Substitutions in a minibinder against a CipC-like antibiotic response protein

A glutamine near the end of a helix, with an amide able both to donate and to accept hydrogen bonds, marked one edge of the site studied on the target, a eukaryotic CipC-like antibiotic response protein. Beyond it lay a short loop and a helix bearing both hydrophobic and charged side chains. The binder was an 82-residue helical miniprotein. Every structure and outcome here was computed, and none came from a binding measurement.

Target sequence: MFGFHEDAHAQVYGGKTHHSSWSHELIAGAAAFEAMKSYERQSGGNHQLSKEIFAGLAATEADKLFETHGLDGLDRERAKHEAQKQAEALYDQKYS

Starting binder: SKEARIKEIAEEAGKRYSKLTNESQKQAAFLLAMFEAAEVLGIKKFDEEEQSLIDENIKKVSAETFVKTVLEVIEKIVKKRQ

Predicted starting complex, target first:
Amino acid sequence: MFGFHEDAHAQVYGGKTHHSSWSHELIAGAAAFEAMKSYERQSGGNHQLSKEIFAGLAATEADKLFETHGLDGLDRERAKHEAQKQAEALYDQKYS
Amino acid sequence: SKEARIKEIAEEAGKRYSKLTNESQKQAAFLLAMFEAAEVLGIKKFDEEEQSLIDENIKKVSAETFVKTVLEVIEKIVKKRQ
């Protein structure tokens, strides 16, 4: 299993840390893992999700965290871009 | 209510969709809205017919029709499962 991403997800989505302690990298890793979980929940009927669409799911998850938490000290676009990169890495690792 | 929550989901996703120019990201916004609505409804997995309906509509949706399209596809799936 993906230790960093799973740990990041637990910190952000599992409520184990306060959002004031979050970094761009933590948000990105959590969002990429959440995108992977969403894809896996629905993947039984669709085997052809592209890496680019998967990265888009991760960017969307990161964007939603900014909408739901006071992340005023963080760069929204940087976090989304980093989430895309981490999702692409997960995709290559999982489906290559 | 579930209907109100799903409408909120569609509206927020539509705002994100309208700001995007990349086609893969636009499709991801629509797809994630469908996944979130499924969670509200307790749908664990869309079947093959439902996935086909989603795929058909993802290709036709526009910023102007986004919310309407999400709600119509959800309504069709709910009605099919009744």

In each round, a script made one or more substitutions in the best design so far, called the reference. All substitutions were in the binder.

Round 1. Lys45Pro changed the loop between the binder's second and third helices. The starting design could not be placed reliably on the target, so the lysine had no assignable partners. Predicted binding was improved, and the variant became the reference. Pro45 rested against target Gln42 and Gly44. Proline restricts the backbone, and it may have held the loop in a shape that fitted the end of the target helix.

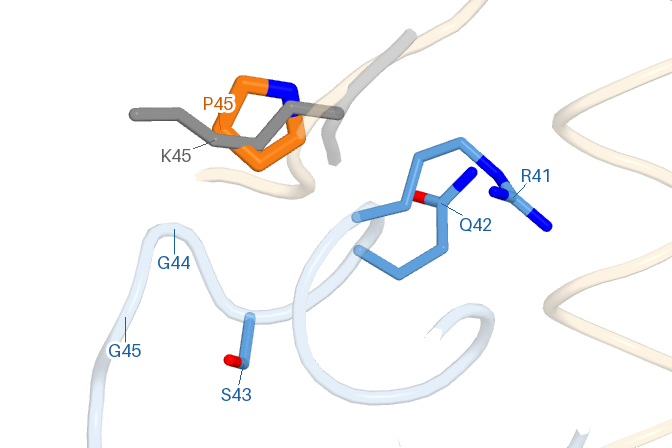
Lys45Pro, with the old side chain in gray, the new one in orange, and target Arg41, Gln42, Ser43, Gly44 and Gly45 in blue. In every panel, a dashed line is a polar contact in that particular model; only those that persist from model to model count as bonds in the text.

Round 2. Phe46Asn altered the next loop residue, whose backbone was hydrogen-bonded to the backbone of target Gln42. The variant scored below the reference and was set aside. Its position on the target was uncertain. Asparagine can make the same backbone bond, so the aromatic ring probably mattered indirectly, perhaps by supporting the loop.

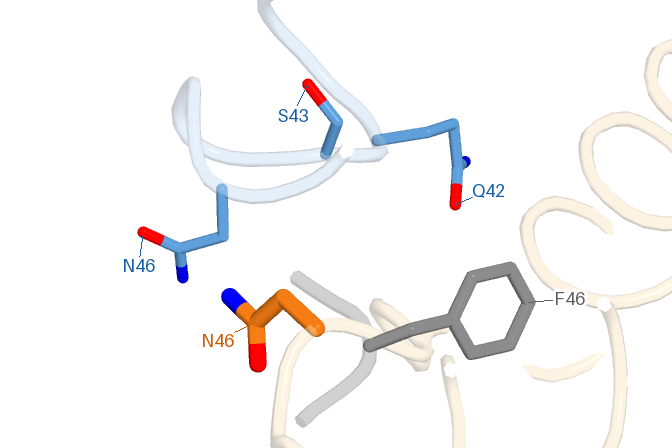
Phe46Asn, shown with target Gln42, Ser43 and Asn46.

Round 3. Phe35Arg replaced a ring on the binder's second helix that lay against target Ser38, Tyr39 and Gln42. By the model, this design was far less likely to bind, and no dependable complex emerged. A flexible, charged side chain was presumably a poor substitute for a flat, nonpolar surface beside the target's tyrosine.

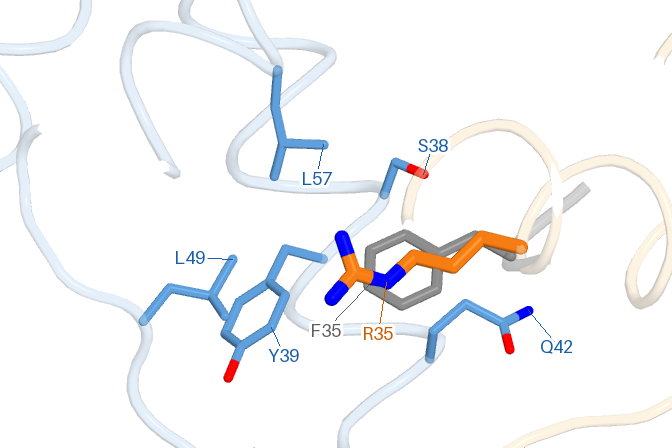
Phe35Arg among target Ser38, Tyr39, Gln42, Leu49 and Leu57.

Round 4. Arg16Gly removed a side chain on the first helix that formed a salt bridge with target Glu67 and leaned on target Asp63 and Lys64. Predicted binding was greatly reduced, and the binder could no longer be located with confidence. Glycine offers neither charge nor reach, and its flexibility may also have weakened the helix.

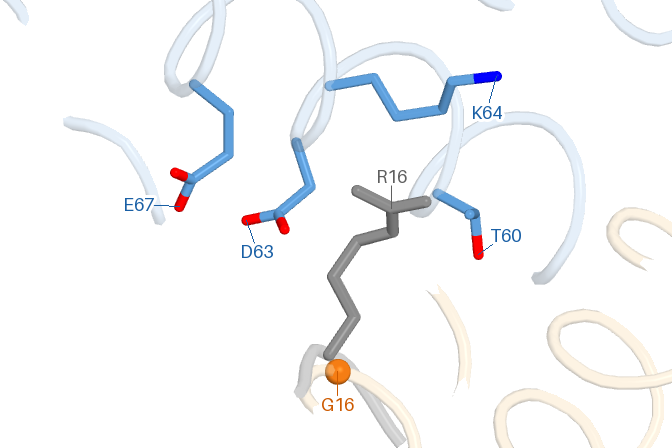
Arg16Gly opposite target Thr60, Asp63, Lys64 and Glu67.

Round 5. Glu36Gly changed a second-helix residue with mixed surroundings: it made a salt bridge with target Lys64 but sat near the like charge of target Glu61. The design scored below the reference. Gly36 had no lasting contact with the target. Binder Leu32 shifted from target Glu61 to Leu57, binder Leu31 lost its contact with that leucine, and the backbone of binder Ile43 lost a hydrogen bond to target Gln42. The salt bridge, helix stability or both apparently outweighed any relief from repulsion.

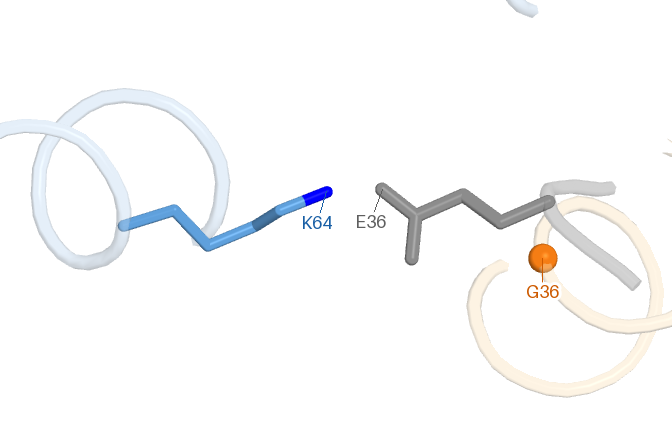
Glu36Gly beside target Lys64.

Round 6. Glu36Val put a small hydrophobic side chain in place of the same glutamate, the partner of target Lys64. It scored far below the reference and gave no trustworthy arrangement of the two chains. Like glycine, valine cannot form the salt bridge. Its branching next to the backbone might have added crowding within the helix, though there were no contacts to explain why it fared worse than glycine.

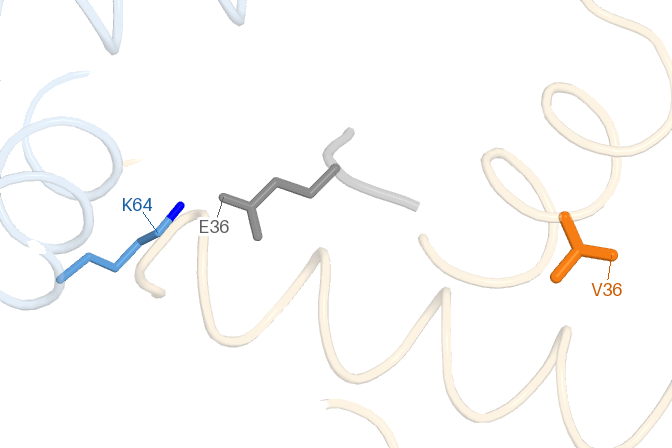
Glu36Val, laid onto the earlier design's pose, with target Lys64.

Round 7. Arg16Tyr exchanged the arginine paired with target Glu67 for a large, neutral aromatic residue. The model rated the variant less likely to bind and left its placement unresolved. The setback was smaller than with glycine, which suggested that bulk or better helix formation made up for part of the loss, while the positive charge still counted near target Asp63 and Glu67.

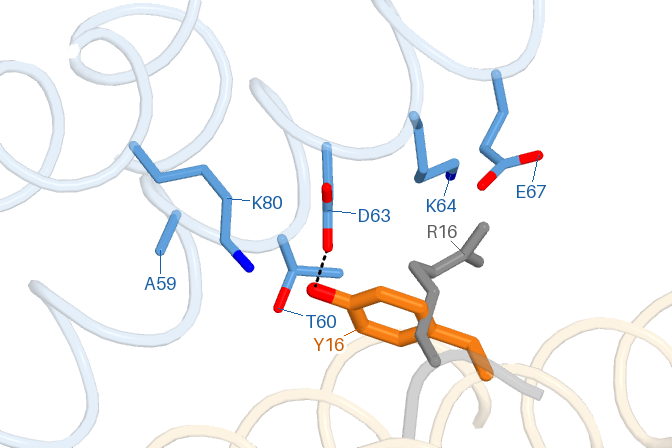
Arg16Tyr with target Ala59, Thr60, Asp63, Lys64, Glu67 and Lys80.

Round 8. Leu31Met varied a second-helix residue that sat against target Leu57. Predicted binding was reduced, and the complex was too uncertain for new contacts to be read. Methionine is also hydrophobic, but it is longer, unbranched and more flexible, so this patch seemed to be sensitive to shape as well as to polarity.

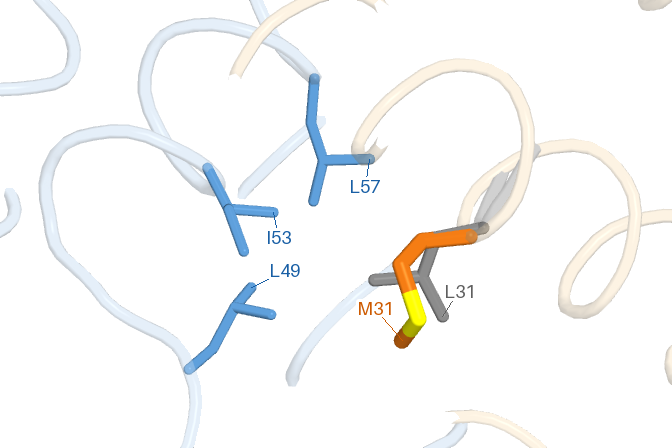
Leu31Met near target Leu49, Ile53 and Leu57.

Round 9. Arg16His/Ala28Met/Ala38Thr touched both the first and second helices. Binder Arg16 had bridged to target Glu67, Ala28 had nestled against target Gly56 and Leu57, and Ala38 had only grazed target Gln42. The combination scored far below the reference, with no credible binding mode. Histidine is shorter than arginine and mostly neutral, and methionine may have been too large for the alanine's space, but the effects could not be separated.

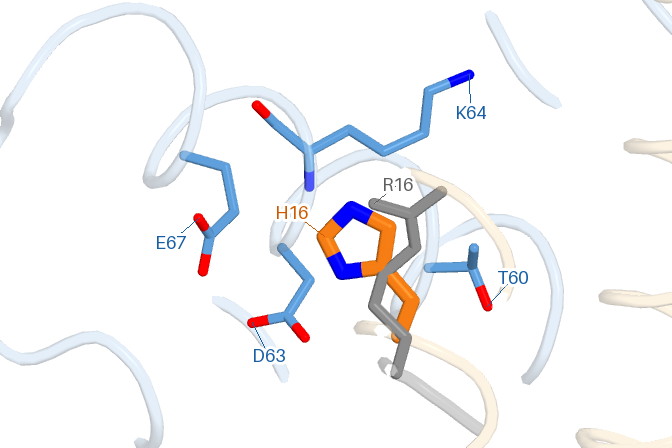
Arg16His with target Thr60, Asp63, Lys64 and Glu67.

Round 10. Ser24Asn/Ala28Thr/Phe35Ala ran along the second helix. The serine had met target Glu52 and Ile53, the alanine target Gly56 and Leu57, and the phenylalanine target Ser38, Tyr39 and Gln42. Predicted binding was sharply reduced, and the binder found no well-defined position. Loss of the ring was a plausible cause in light of round 3, although either of the enlarged side chains could have contributed.

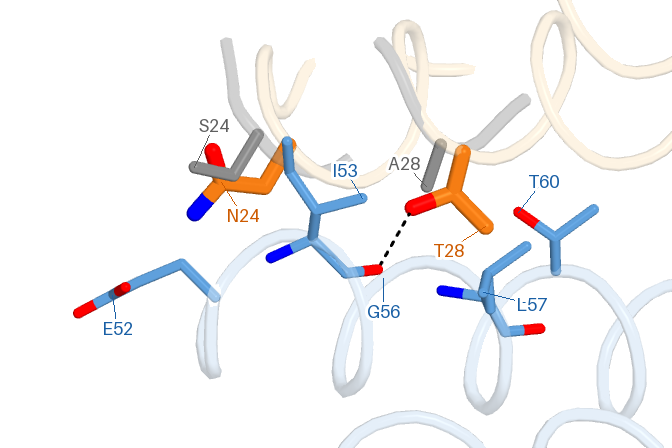
Ala28Thr and Ser24Asn facing target Glu52, Ile53, Gly56, Leu57 and Thr60.

Round 11. Leu31Ala shortened the side chain that contacted target Leu57. By the model, the variant was much less likely to bind, and its contacts could not be established. Alanine suits a helix well, so lost hydrophobic packing was the likelier explanation. That reading also fitted the milder penalty for methionine, which retained the nonpolar bulk.

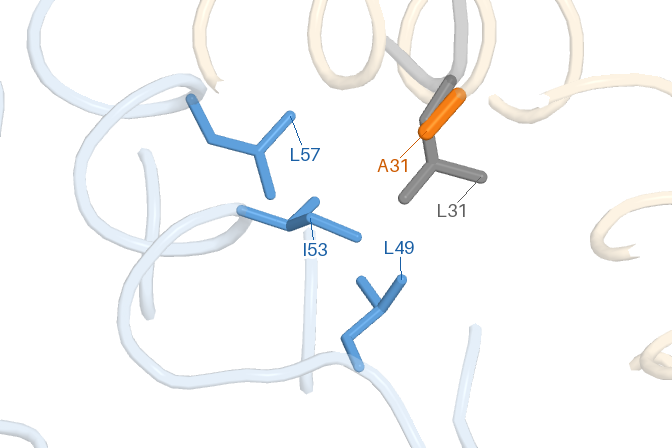
Leu31Ala with target Leu49, Ile53 and Leu57.

Round 12. Gln51His changed a residue on the third helix that had only brushed target Gln42, Ser43 and Asn46. Predicted binding was greatly improved, and His51 joined Pro45 in the new reference. The histidine hydrogen-bonded to the backbone of target Gln42 and lay against target His47. Elsewhere, binder Lys44 was no longer close to the like charge of target Arg41. A rigid ring that can both bond and pack probably suited this stretch of the target better than a mobile amide.

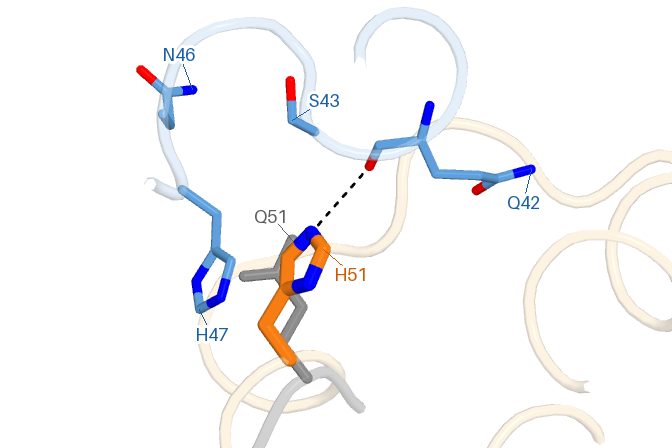
Gln51His beside target Gln42, Ser43, Asn46 and His47.

Round 13. Ala29Pro replaced a second-helix alanine in marginal contact with target Thr60. The design scored far below the reference. Proline made the same faint contact, while binder Gln27 parted from target Ile53, binder Glu12 came near the like charge of target Glu67, and binder Arg16 gained a salt bridge with target Asp63. Proline lacks the backbone hydrogen needed within a helix, so these scattered changes may have reflected distortion of the main contact helix.

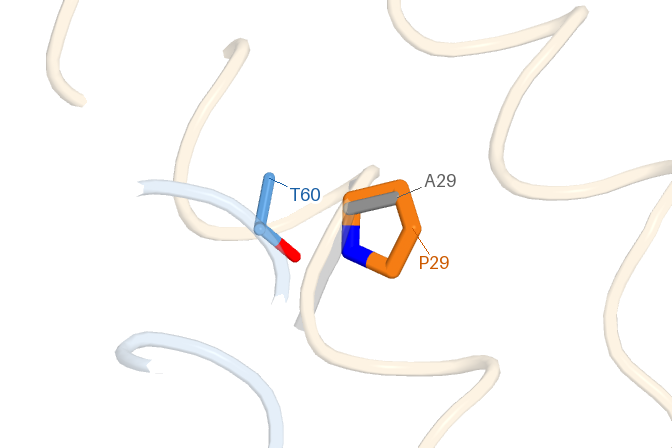
Ala29Pro next to target Thr60.

Round 14. Pro45Lys restored the original lysine where proline had rested on target Gln42 and Gly44. The model judged this variant far less likely to bind and could not settle on a complex. His51 was therefore not enough to make up for the proline, in keeping with the idea that the loop needed a restricted backbone. A positive charge near target Arg41 may also have been unfavorable.

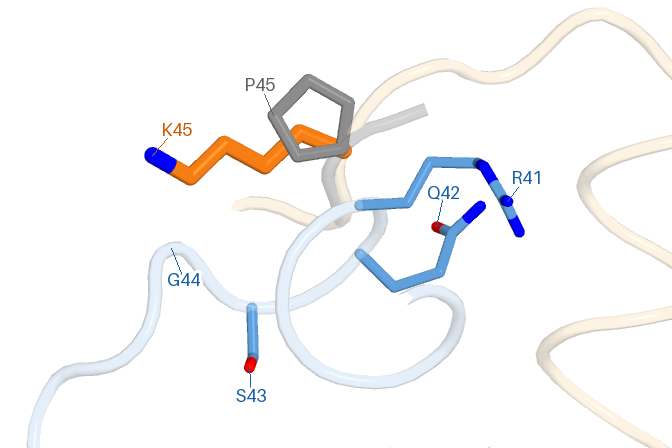
Pro45Lys with target Arg41, Gln42, Ser43 and Gly44.

Round 15. Phe46Tyr/Glu48Lys/Lys68Ser altered the loop and the third and fourth helices. Binder Phe46 had lain against target Gln42 and hydrogen-bonded to it through its own backbone, whereas Glu48 and Lys68 had no persistent target partners. The variant scored above the reference, and all three substitutions were carried forward. Tyr46 kept the backbone-to-backbone bond with target Gln42 and made a backbone hydrogen bond to target Asn46, which Lys48 now touched as well. Ser68 made no regular contact. Binder Ala38 gained packing and binder Glu39 a hydrogen bond with target Gln42, and binder Arg16 settled against target Asp63. Closer engagement of the target loop was a reasonable explanation, but no single substitution could be credited.

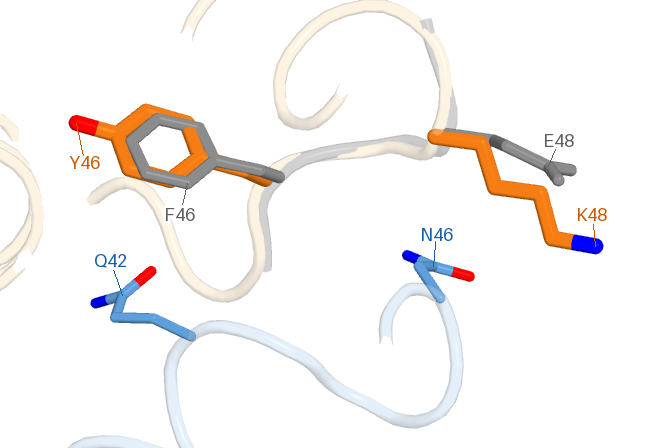
Phe46Tyr and Glu48Lys near target Gln42 and Asn46.

Round 16. Pro45Lys/Lys48Glu/His51Gln returned three positions to their starting residues. The proline had covered target Gln42, Ser43 and Gly44, the lysine had touched target Asn46, and the histidine had engaged target His47 and the Gln42 backbone. Predicted binding was greatly reduced, no reliable complex remained, and the reference was kept. The result agreed with the single substitutions at binder positions 45 and 51, but it did not reveal what Lys48 contributed.

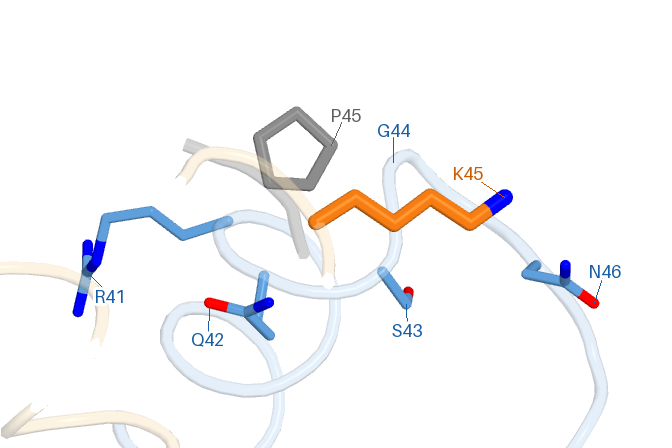
Pro45Lys shown with target Arg41, Gln42, Ser43, Gly44 and Asn46.

The best design overall came from round 15 and carried Lys45Pro/Phe46Tyr/Glu48Lys/Gln51His/Lys68Ser. It scored far above the starting design, and its interface was predicted with confidence.

Final binder: SKEARIKEIAEEAGKRYSKLTNESQKQAAFLLAMFEAAEVLGIKPYDKEEHSLIDENIKKVSAETFVSTVLEVIEKIVKKRQ

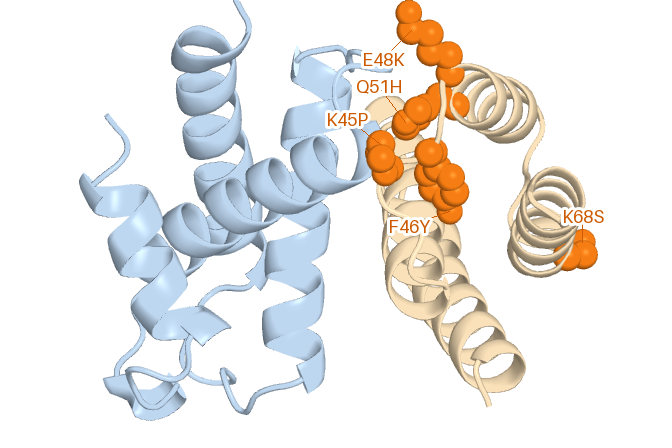
The whole final complex, with the target in pale blue, the binder in pale orange and the side chains that differ from the start as orange spheres.

The predictions favored a binder that surrounded target Gln42 and the loop after it. The clearest gains came from a rigid proline at binder position 45 and a histidine at 51, which reached both the target backbone and target His47. An aromatic residue at binder position 46 was preferred to asparagine, while Tyr46, Lys48 and Ser68 were supported only as a group.

Along the binder's second helix, the model favored an aromatic ring at 35 against target Tyr39 and a leucine at 31 against target Leu49 and Leu57. A small residue at binder position 28 appeared to suit target Gly56, though larger ones were tried only in combinations. Complementary charges were preferred at binder Arg16, facing target Glu67, and binder Glu36, facing target Lys64. Binder Glu39 also paired with target Arg41 but was never varied. The predictions argued against removing the tested salt bridges, shrinking or charging the hydrophobic contacts, returning position 45 to lysine, and placing proline inside the contact helix.